# Redesigning an antibody Fv against Arabidopsis MLP328

The starting design was a 226-residue antibody Fv that sat across several β-strands of MLP-like protein 328 (MLP328) from Arabidopsis thaliana. All structures and binding effects described here were computed, not measured.

Target sequence: MATSGTYVTEVPLKGSAEKHYKRWRSENHLFPDAIGHHIQGVTIHDGEWDSHGAIKIWNYTCDGKPEVFKERREIDDENMAVTFRGLEGHVMEQLKVYDVIFQFIQKSPDDIICKITMIWEKQNDDMPEPSNYMKFVKSLAADMDDHVLKA

Starting design: VH: EVQLVQSGAEVKKPGSSVKVSCKASGGTFSSYAIGWVRQAPGQGLEWMGGIIPIFGTADYAQKFQGRVTITADESTTTAYMELSGLTSDDTAVYYCAREGYYWYGMDVWGQGTTVTVSS VL: EIVLTQSPDFQSVTPKEKVTITCRASQSIGSSLHWYQQKPDQPPKLLIKYASQSFSGVPSRFSGSGSGTDFTLTINGLEAEDAGTYYCHQSSSLPYTFGPGTKVDIK

A model of the two together, with the target as the first chain:
């Protein structure tokens, strides 16, 4: 059983990579309205909505269980990628490293992919691999798709 | 159903400290934010700070930074607020409150603790 | 720190009339604004969460609207028991803040 690893997946989306990237990079305050069954709240702990290095707290429901997560984000505009680096939360009781990268890549005029990379390390050998969290973040990207198009 | 019960009223001298407890019953203590809000006589509500127990650290309004300490004890499901360097301007009712199930505002409030600072 | 302002400071209203209270934020807070009612010598009670969502058990005469920086609480058909002070509260950015309050009296 691996004690650390990297998951990579791709989620097909529609429209503009720049608009999808902007939503994830700068507009997290819109998440509760758009995908409220997944994300119930996002609060700025430090910085601004669009700041590199900002710290935000997320309230979400994963597998029917409400959880809380604090992250510091890194913004890479050149690659249209945002990284959420795990600081505190329910997930950090299972994992001592939990970093999630969302990259938006334009494949054609109306087709994009969201490449999701999850870098993780277990707190100890008894902890499960974070496959449930990968399933969760995939669903966030997929369900946000319609709401970015409407904006 | 979640209830918040606070410690009793206190009379304090200037320069001292007060520590107010907030015991939660029902619900899950570790994943919900507990905030502290005070109200001076005839005045509005003032957010002092809050804690999410699983984080173990608190966040404070700038006005109270350095004078207030907020902690949580998961084993007793109790949050605490300690305010030091008391002056007569700190005379107020102090409330603890919980953010709702999905963090949509403060849905459960304690009964309030009156702290009177007089010489 | 996000500043909330409320208008009016005070309102004396005839029963069954409409009450409108506004709250303005110093920067955009999306829909992360909540409304509370406080009666004398009681803790506040949550009325409206997330700008427009009625909290459990709140009479239908209370409604909220708005997003971004401008928000409104409406009491459509004021009842005698609605007298009290109403506060807005933002949870978009720490530190959280409250508006200064709007007192509503029965004429």
């Amino acid at each position: 059983m691996a004690t650390s690893g990297t998951y990579v997946t791709e989620v097909p989306l529609k429209g503009s990579a720049e608009k999808h990237y902007k939503r994830w990079r700068s507009e997290n305050h819109l998440f509760p309205d758009a995908i409220g069954h997944h994300i119930q709240g996002v609060t700025i702990h430090d910085g601004e909505w669009d700041s590199h290095g900002a710290i935000k707290i997320w309230n979400y429901t994963c597998d029917g269980k409400p959880e809380v997560f604090k992250e510091r984000r890194e913004i890479d505009d050149e690659n249209m990628a945002v990284t959420f680096r795990g600081l505190e939360g329910h997930v950090m009781e299972q994992l001592k490293v939990y970093d999630v990268i969302f990259q938006f890549i334009q494949k054609s005029p109306d087709d994009i992919i969201c490449k999701i990379t999850m870098i993780w390390e277990k707190q100890n050998d008894d902890m499960p691999e974070p496959s449930n969290y990968m399933k969760f973040v995939k669903s966030l990207a997929a369900d946000m798709d319609d709401h970015v198009l409407k904006a | 159903e979640v209830q918040l019960v606070q410690s009793g009223a206190e009379v304090k001298k200037p320069g001292s400290s007060v520590k107010v407890s907030c015991k939660a019953s029902g619900g899950t203590f570790s994943s919900y934010a507990i905030g502290w809000v005070r109200q001076a006589p005839g005045q509005g509500l003032e957010w002092m700070g809050g804690i999410i127990p699983i984080f173990g650290t608190a966040d404070y309004a700038q006005k109270f930074q350095g004078r207030v300490t907020i902690t949580a004890d998961e084993s007793t499901t109790t949050a605490y607020m300690e305010l030091s360097g008391l002056t007569s301007d700190d005379t107020a009712v102090y409330y603890c409150a919980r953010e709702g199930y999905y963090w949509y505002g403060m849905d459960v409030w304690g009964q309030g603790t009156t702290v009177t600072v007089s010489s | 720190e996000i500043v909330l302002t409320q208008s009016p400071d005070f309102q004396s209203v005839t029963p069954k009339e409409k009450v409108t209270i506004t709250c303005r934020a110093s920067q955009s807070i999306g829909s992360s604004l909540h409304w509370y009612q406080q009666k004398p010598d009681q803790p506040p009670k949550l009325l409206i969460k997330y700008a427009s969502q009625s909290f459990s058990g709140v009479p239908s005469r209370f409604s909220g609207s708005g997003s971004g920086t401008d928000f409104t609480l409406t009491i459509n058909g004021l009842e005698a028991e609605d007298a009290g002070t109403y506060y807005c509260h933002q949870s978009s950015s720490l530190p959280y803040t409250f508006g200064p309050g709007t007192k509503v009296d029965i004429k």

Numbering is sequential along each chain, not by an antibody scheme, and binder residues are marked heavy or light.

In CDR-L3, light S92 and L94 made backbone-to-backbone hydrogen bonds with target I44, while light S91 and Y96 engaged target T43. Light Y50 rested on target P32 and D33. In CDR-H2, heavy I52, I54 and F55 covered target I57, V68, K70, E88, H90 and E93, and heavy D59 hydrogen-bonded to target H45. The aromatic run of CDR-H3, heavy Y101 through Y104, lay against target Q40, I57 and P66.

Each trial mutated the best design so far, the parent, and was judged against it.

## Trial 1

Changing heavy E to Q at position 99 and Y to D at position 101 was predicted to help binding, and both mutations were kept. Heavy Y101 had leaned on target P66, whereas the aspartate had no lasting partner, nor did either residue at heavy 99. These contacts did not explain the gain.

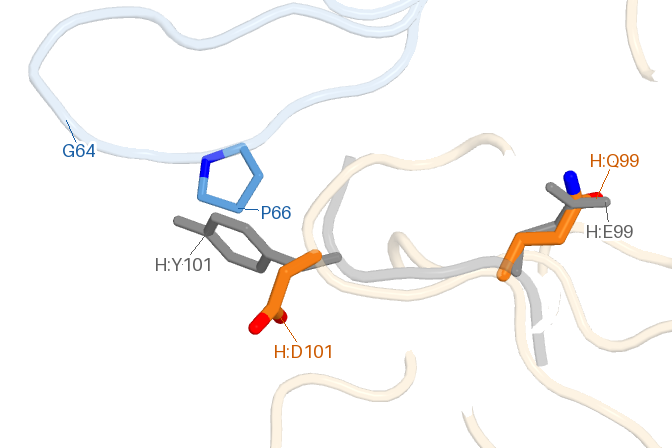
Heavy Y to D at position 101 and E to Q at position 99 with target G64 and P66, old side chains in gray, new in orange and target residues in blue. Here and below, any dashes link polar atoms that lie close in one sampled model; the text goes by what most predictions agree on, which may be fewer bonds.

## Trial 2

The heavy mutations were Q to E at position 99, G to P at position 100 and D to G at position 101. All told, the variant was predicted to bind much like the parent, which stayed. Heavy P100 and G101 only grazed target N59. Heavy Y102 picked up target T43 and I57 as light Y96 let go of T43, plausibly an even trade.

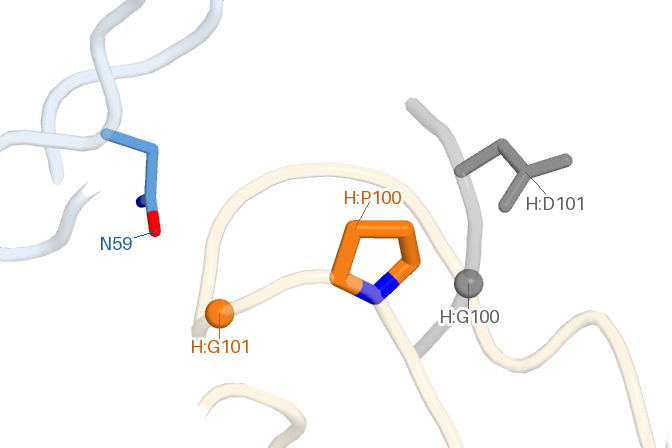
Heavy D to G at position 101 and G to P at position 100 with target N59, the old binder overlaid on the new pose.

## Trial 3

Heavy Q to E at position 99 with light L to Y at position 94 was computed to be affinity-neutral and was not kept. The tyrosine preserved the leucine's contacts with target T43, I44 and H45 and extended to I57. Heavy D59 and Y104 also gained contacts, but light Y96 lost its hydrogen bond to target T43, perhaps offsetting them.

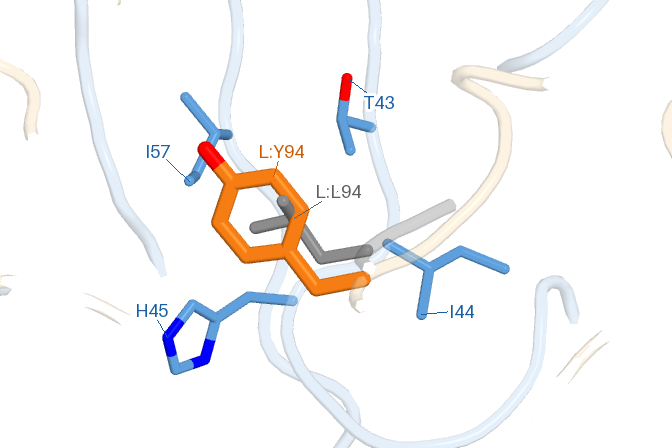
Light L to Y at position 94 with target T43, I44, H45 and I57.

## Trial 4

Changing heavy Y to L at position 32 and W to Y at position 103 was neutral for predicted binding, so the parent stood. Heavy 32 gave up only a glancing touch on target P66. Heavy W103 had hydrogen-bonded to target Q40 and lain against Q40, N59 and P66; the smaller tyrosine settled on I57 and N59. Heavy Y102 took up target N59, P66 and V68, suggesting that neighboring rings could cover for each other.

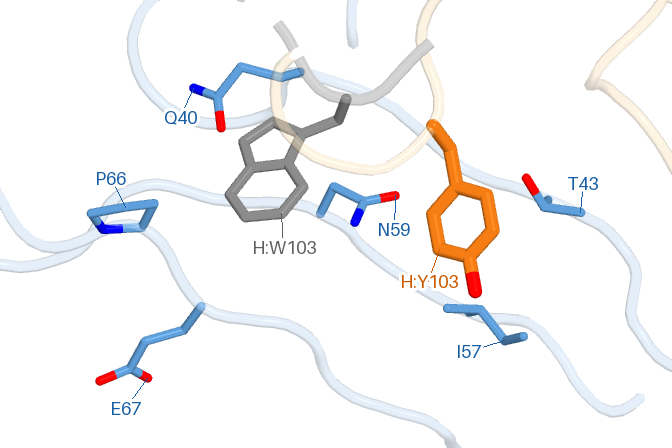
Heavy W to Y at position 103 with target Q40, I57, N59 and P66.

## Trial 5

Heavy Q to E at position 99 was paired with light S to R at position 93. Overall, the variant was expected to bind about as well as the parent and was set aside. The serine had skimmed target T43 and I44; the arginine lay along I44, hydrogen-bonded to the G47 backbone and formed a salt bridge with E48. Losses elsewhere, including light Y96's hold on target T43, may have cancelled the benefit.

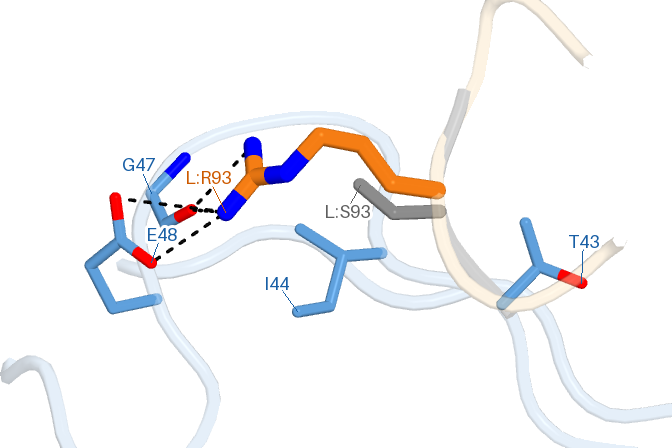
Light S to R at position 93 with target T43, I44, G47 and E48.

## Trial 6

The mutant with heavy S to R at position 30 and Q to E at position 99 was predicted to be affinity-enhancing and became the parent. Heavy S30 had scarcely reached target H90, whereas the long, positive arginine formed a salt bridge with target E93. Heavy S31 also gained a hydrogen bond to target H90. Heavy E99 made no stable contact and had appeared in three neutral variants, so the arginine seemed the likelier cause, though it was not tested alone.

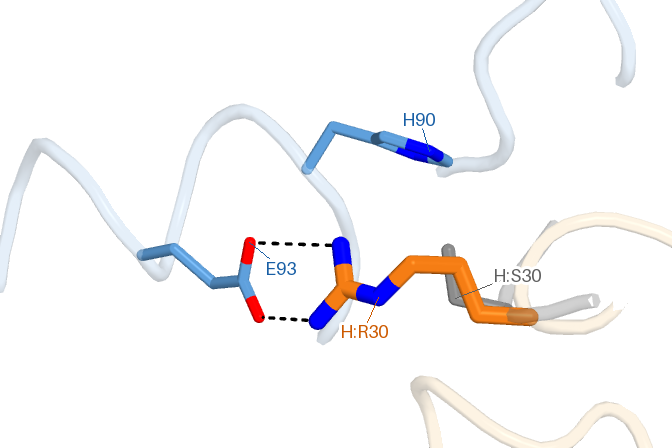
Heavy S to R at position 30 with target H90 and E93.

## Trial 7

This trial combined heavy G to S at position 35 and G to W at position 50 with light S to Y at position 32 and S to R at position 93. The change helped predicted binding, and all four were carried forward.

Light Y32 hydrogen-bonded to the backbone of target V42, which the serine had not reached. Light R93 again replaced a faint touch with contacts to target I44, G47 and E48. Heavy W50 only brushed target T43 and I57, and heavy S35 stayed off the interface. Since light R93 had brought no net gain in trial 5, its salt bridge could not simply be given the credit.

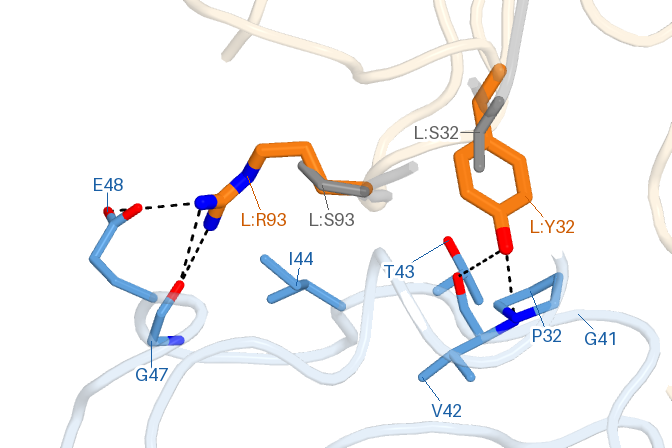
Light S to R at position 93 and S to Y at position 32 with target V42, T43, I44, G47 and E48.

## Trial 8

The heavy mutations were F to K at position 55, Y to H at position 102 and W to N at position 103. All told, the variant was predicted to bind far more weakly and was dropped. Heavy F55 had nestled among target I57, V68, F69, K70, E88 and G89, while heavy Y102 and W103 had covered target Q40, G41, I57, N59 and V68. The mutant could not be placed reliably, so its contacts were unknown. Losing so much nonpolar surface at once was a plausible cause.

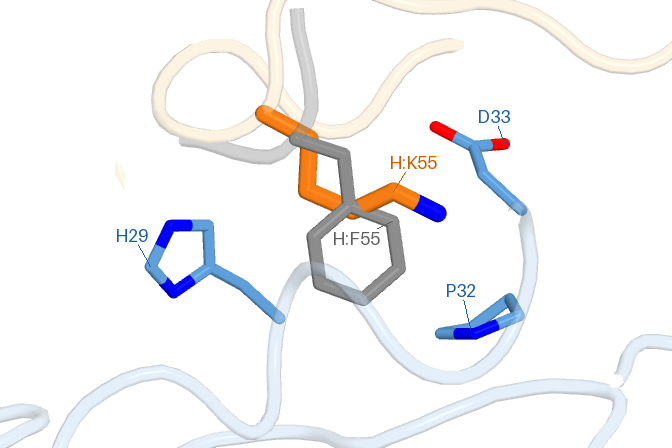
Heavy F to K at position 55 with target H29, P32 and D33, the old binder overlaid on the new pose.

## Trial 9

Heavy S to G at position 35, E to Y at position 99 and W to F at position 103 were together computed to be slightly affinity-enhancing, giving a new parent. Heavy F103 kept the tryptophan's packing against target I57 and N59, exchanging G41 and V68 for W58. Heavy 35 and 99 had no persistent contacts before or after. A smaller ring evidently sufficed, but the source of the small gain was unclear.

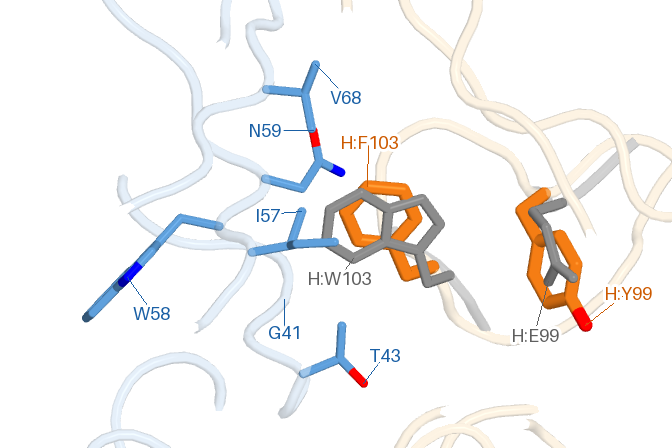
Heavy W to F at position 103 and E to Y at position 99 with target G41, I57, W58, N59 and V68.

## Trial 10

Changing heavy G to Y at position 27 and F to W at position 103, plus light S to R at position 31, was predicted to be neutral for binding, and none was kept. Light R31 made a new salt bridge with target D33, while heavy Y27 found no partner. Heavy W103 exchanged target W58 for T43 and V68 and hydrogen-bonded to N59, but heavy Y104 stopped packing against target Q40. The added contacts brought no clear return.

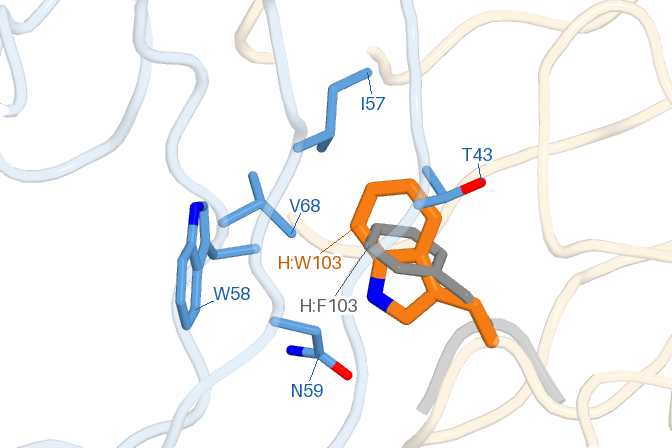
Heavy F to W at position 103 with target T43, I57, W58, N59 and V68.

## Trial 11

Heavy G to S at position 35 came with heavy F to W at position 103. On balance, modelled binding was about the same, and the parent remained. Heavy 35 again lay off the interface. The tryptophan added target G41 and T43 to the phenylalanine's contacts, but heavy Y104 lost its packing on target Q40 and light Y50 its hydrogen bond to target D33. Either ring seemed acceptable here.

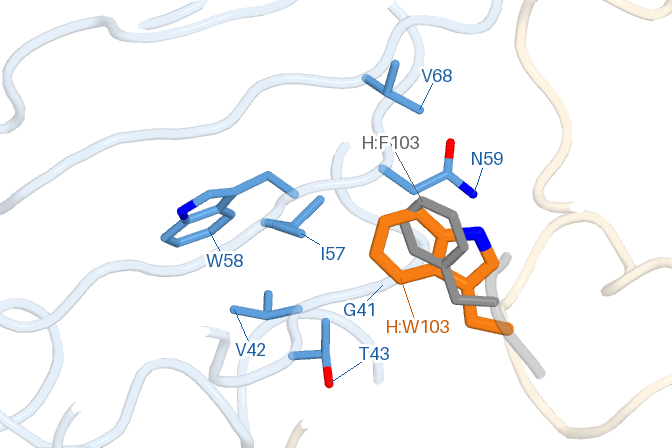
Heavy F to W at position 103 with target G41, T43, I57, W58 and N59.

## Trial 12

The heavy mutations were W to I at position 50, F to H at position 55 and T to Q at position 57; the light ones were S to Q at position 92 and L to V at position 94. The prediction classed this mutant as strongly affinity-reducing, and it was discarded.

No trustworthy pose emerged. In the parent, heavy W50 and T57 had been marginal contacts, but heavy F55 had covered the patch around target V68, and light S92 and L94 had paired with the target I44 backbone. Disturbing either site could have been responsible, although the loss of heavy F55 was shared with trial 8.

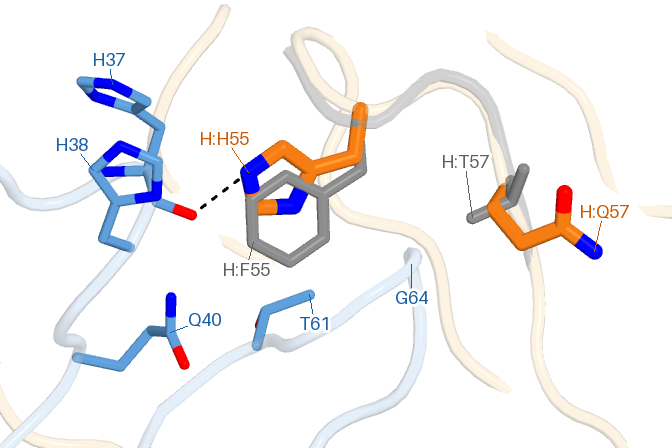
Heavy F to H at position 55 and T to Q at position 57 with target H37, H38, Q40, T61 and G64, the old binder overlaid on the new pose.

## Trial 13

Heavy D to E at position 59, F to K at position 103 and Y to W at position 104 were combined with light G to S at position 30 and S to R at position 31. The change was predicted to help binding, and all five were kept.

The CDR-H3 neighbors swapped roles: heavy W104 took over target I57 and N59 from heavy F103, while heavy K103 bonded through its backbone to target Q40, formerly the partner of heavy Y104. This suggested that the patch wanted a ring, from either position. The longer heavy E59 kept target H45 and added a salt bridge to K70. From previously idle positions, light S30 met target H29 and light R31 paired with target D33.

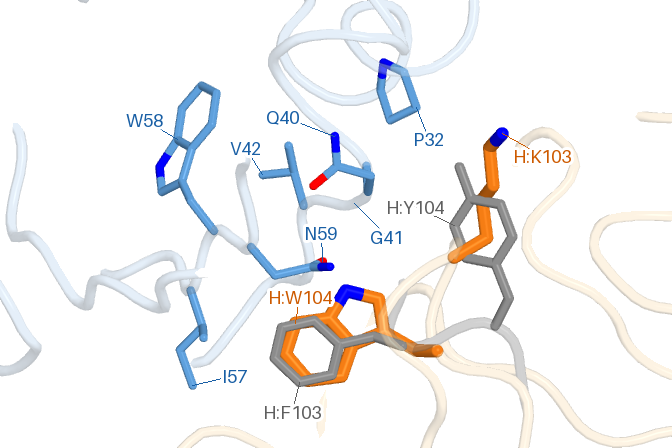
Heavy F to K at position 103 and Y to W at position 104 with target Q40, G41, I57 and N59, the old binder overlaid on the new pose.

## Trial 14

The heavy mutations were E to D at position 59 and G to A at position 100. All told, the variant was predicted to bind about as strongly, leaving the parent in place. The shorter aspartate kept the hydrogen bond to target H45 but lost the packing there and the K70 salt bridge, which therefore seemed dispensable. Neither residue at heavy 100 engaged the target.

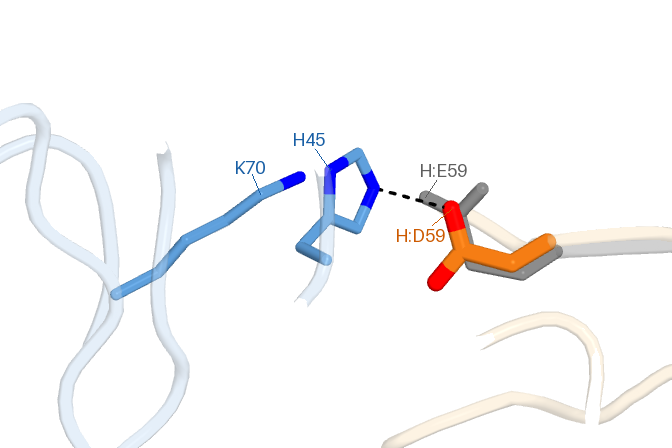
Heavy E to D at position 59 with target H45 and K70.

## Trial 15

This mutant carried heavy G to Y at position 27, E to D at position 59, Y to T at position 102 and G to A at position 105, plus light S to Y at position 30. It was computed to be affinity-enhancing and was adopted.

Light Y30 spanned target H29 and W49, where the serine had met only H29. Heavy T102 gave up the tyrosine's packing on target Q40 and just grazed N59, heavy D59 again kept only its bond to target H45, and heavy Y27 and A105 made no lasting contact. Elsewhere, heavy I52 gained target I57 and heavy W104 gained target T43. Broader packing may have explained the gain, but no mutation was isolated.

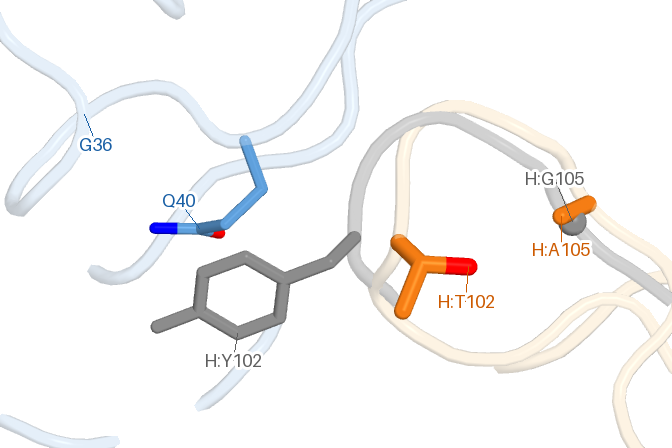
Heavy Y to T at position 102 and G to A at position 105 with target G36 and Q40.

## The final design and what MLP328 wants

Trial 15 gave the best design overall, predicted to bind far better than the start, with a confidently modelled interface.

Final design: VH: EVQLVQSGAEVKKPGSSVKVSCKASGYTFRSYAIGWVRQAPGQGLEWMGWIIPIFGTADYAQKFQGRVTITADESTTTAYMELSGLTSDDTAVYYCARYGDTKWAMDVWGQGTTVTVSS VL: EIVLTQSPDFQSVTPKEKVTITCRASQSIYRYLHWYQQKPDQPPKLLIKYASQSFSGVPSRFSGSGSGTDFTLTINGLEAEDAGTYYCHQSSRLPYTFGPGTKVDIK

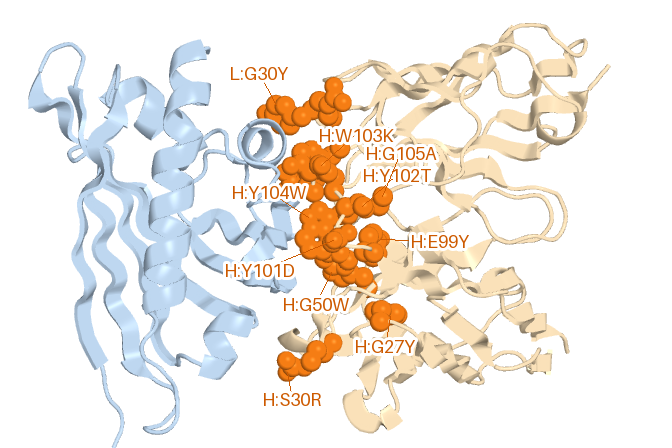
The whole final complex, with the target in pale blue, the binder in pale orange and side chains that differ from the start as orange spheres.

The predictions favored keeping two original anchors. One was the hydrophobic CDR-H2 cluster of heavy I52, I54 and F55, over the surface around target I57, V68 and H90. The other was the backbone pairing of light S92 and L94 with target I44. They also favored an aromatic ring against target I57 and N59, from heavy 103 or 104, and accepted either acidic residue at heavy 59, facing target H45.

Around that core, the better predicted binders had arginines at heavy 30 and light 93, opposite target E93 and E48, and tyrosines at light 30 and 32, reaching target H29, V42 and W49. Each arrived with other mutations, so their separate contributions remained uncertain. Light R31 was retained too, though its salt bridge was not among the final contacts.

The predictions argued against stripping aromatic surface from the core: both variants that put a polar residue at heavy 55, among other mutations, fared far worse. They also gave no reason to chase an extra salt bridge or a larger ring at the expense of neighboring contacts.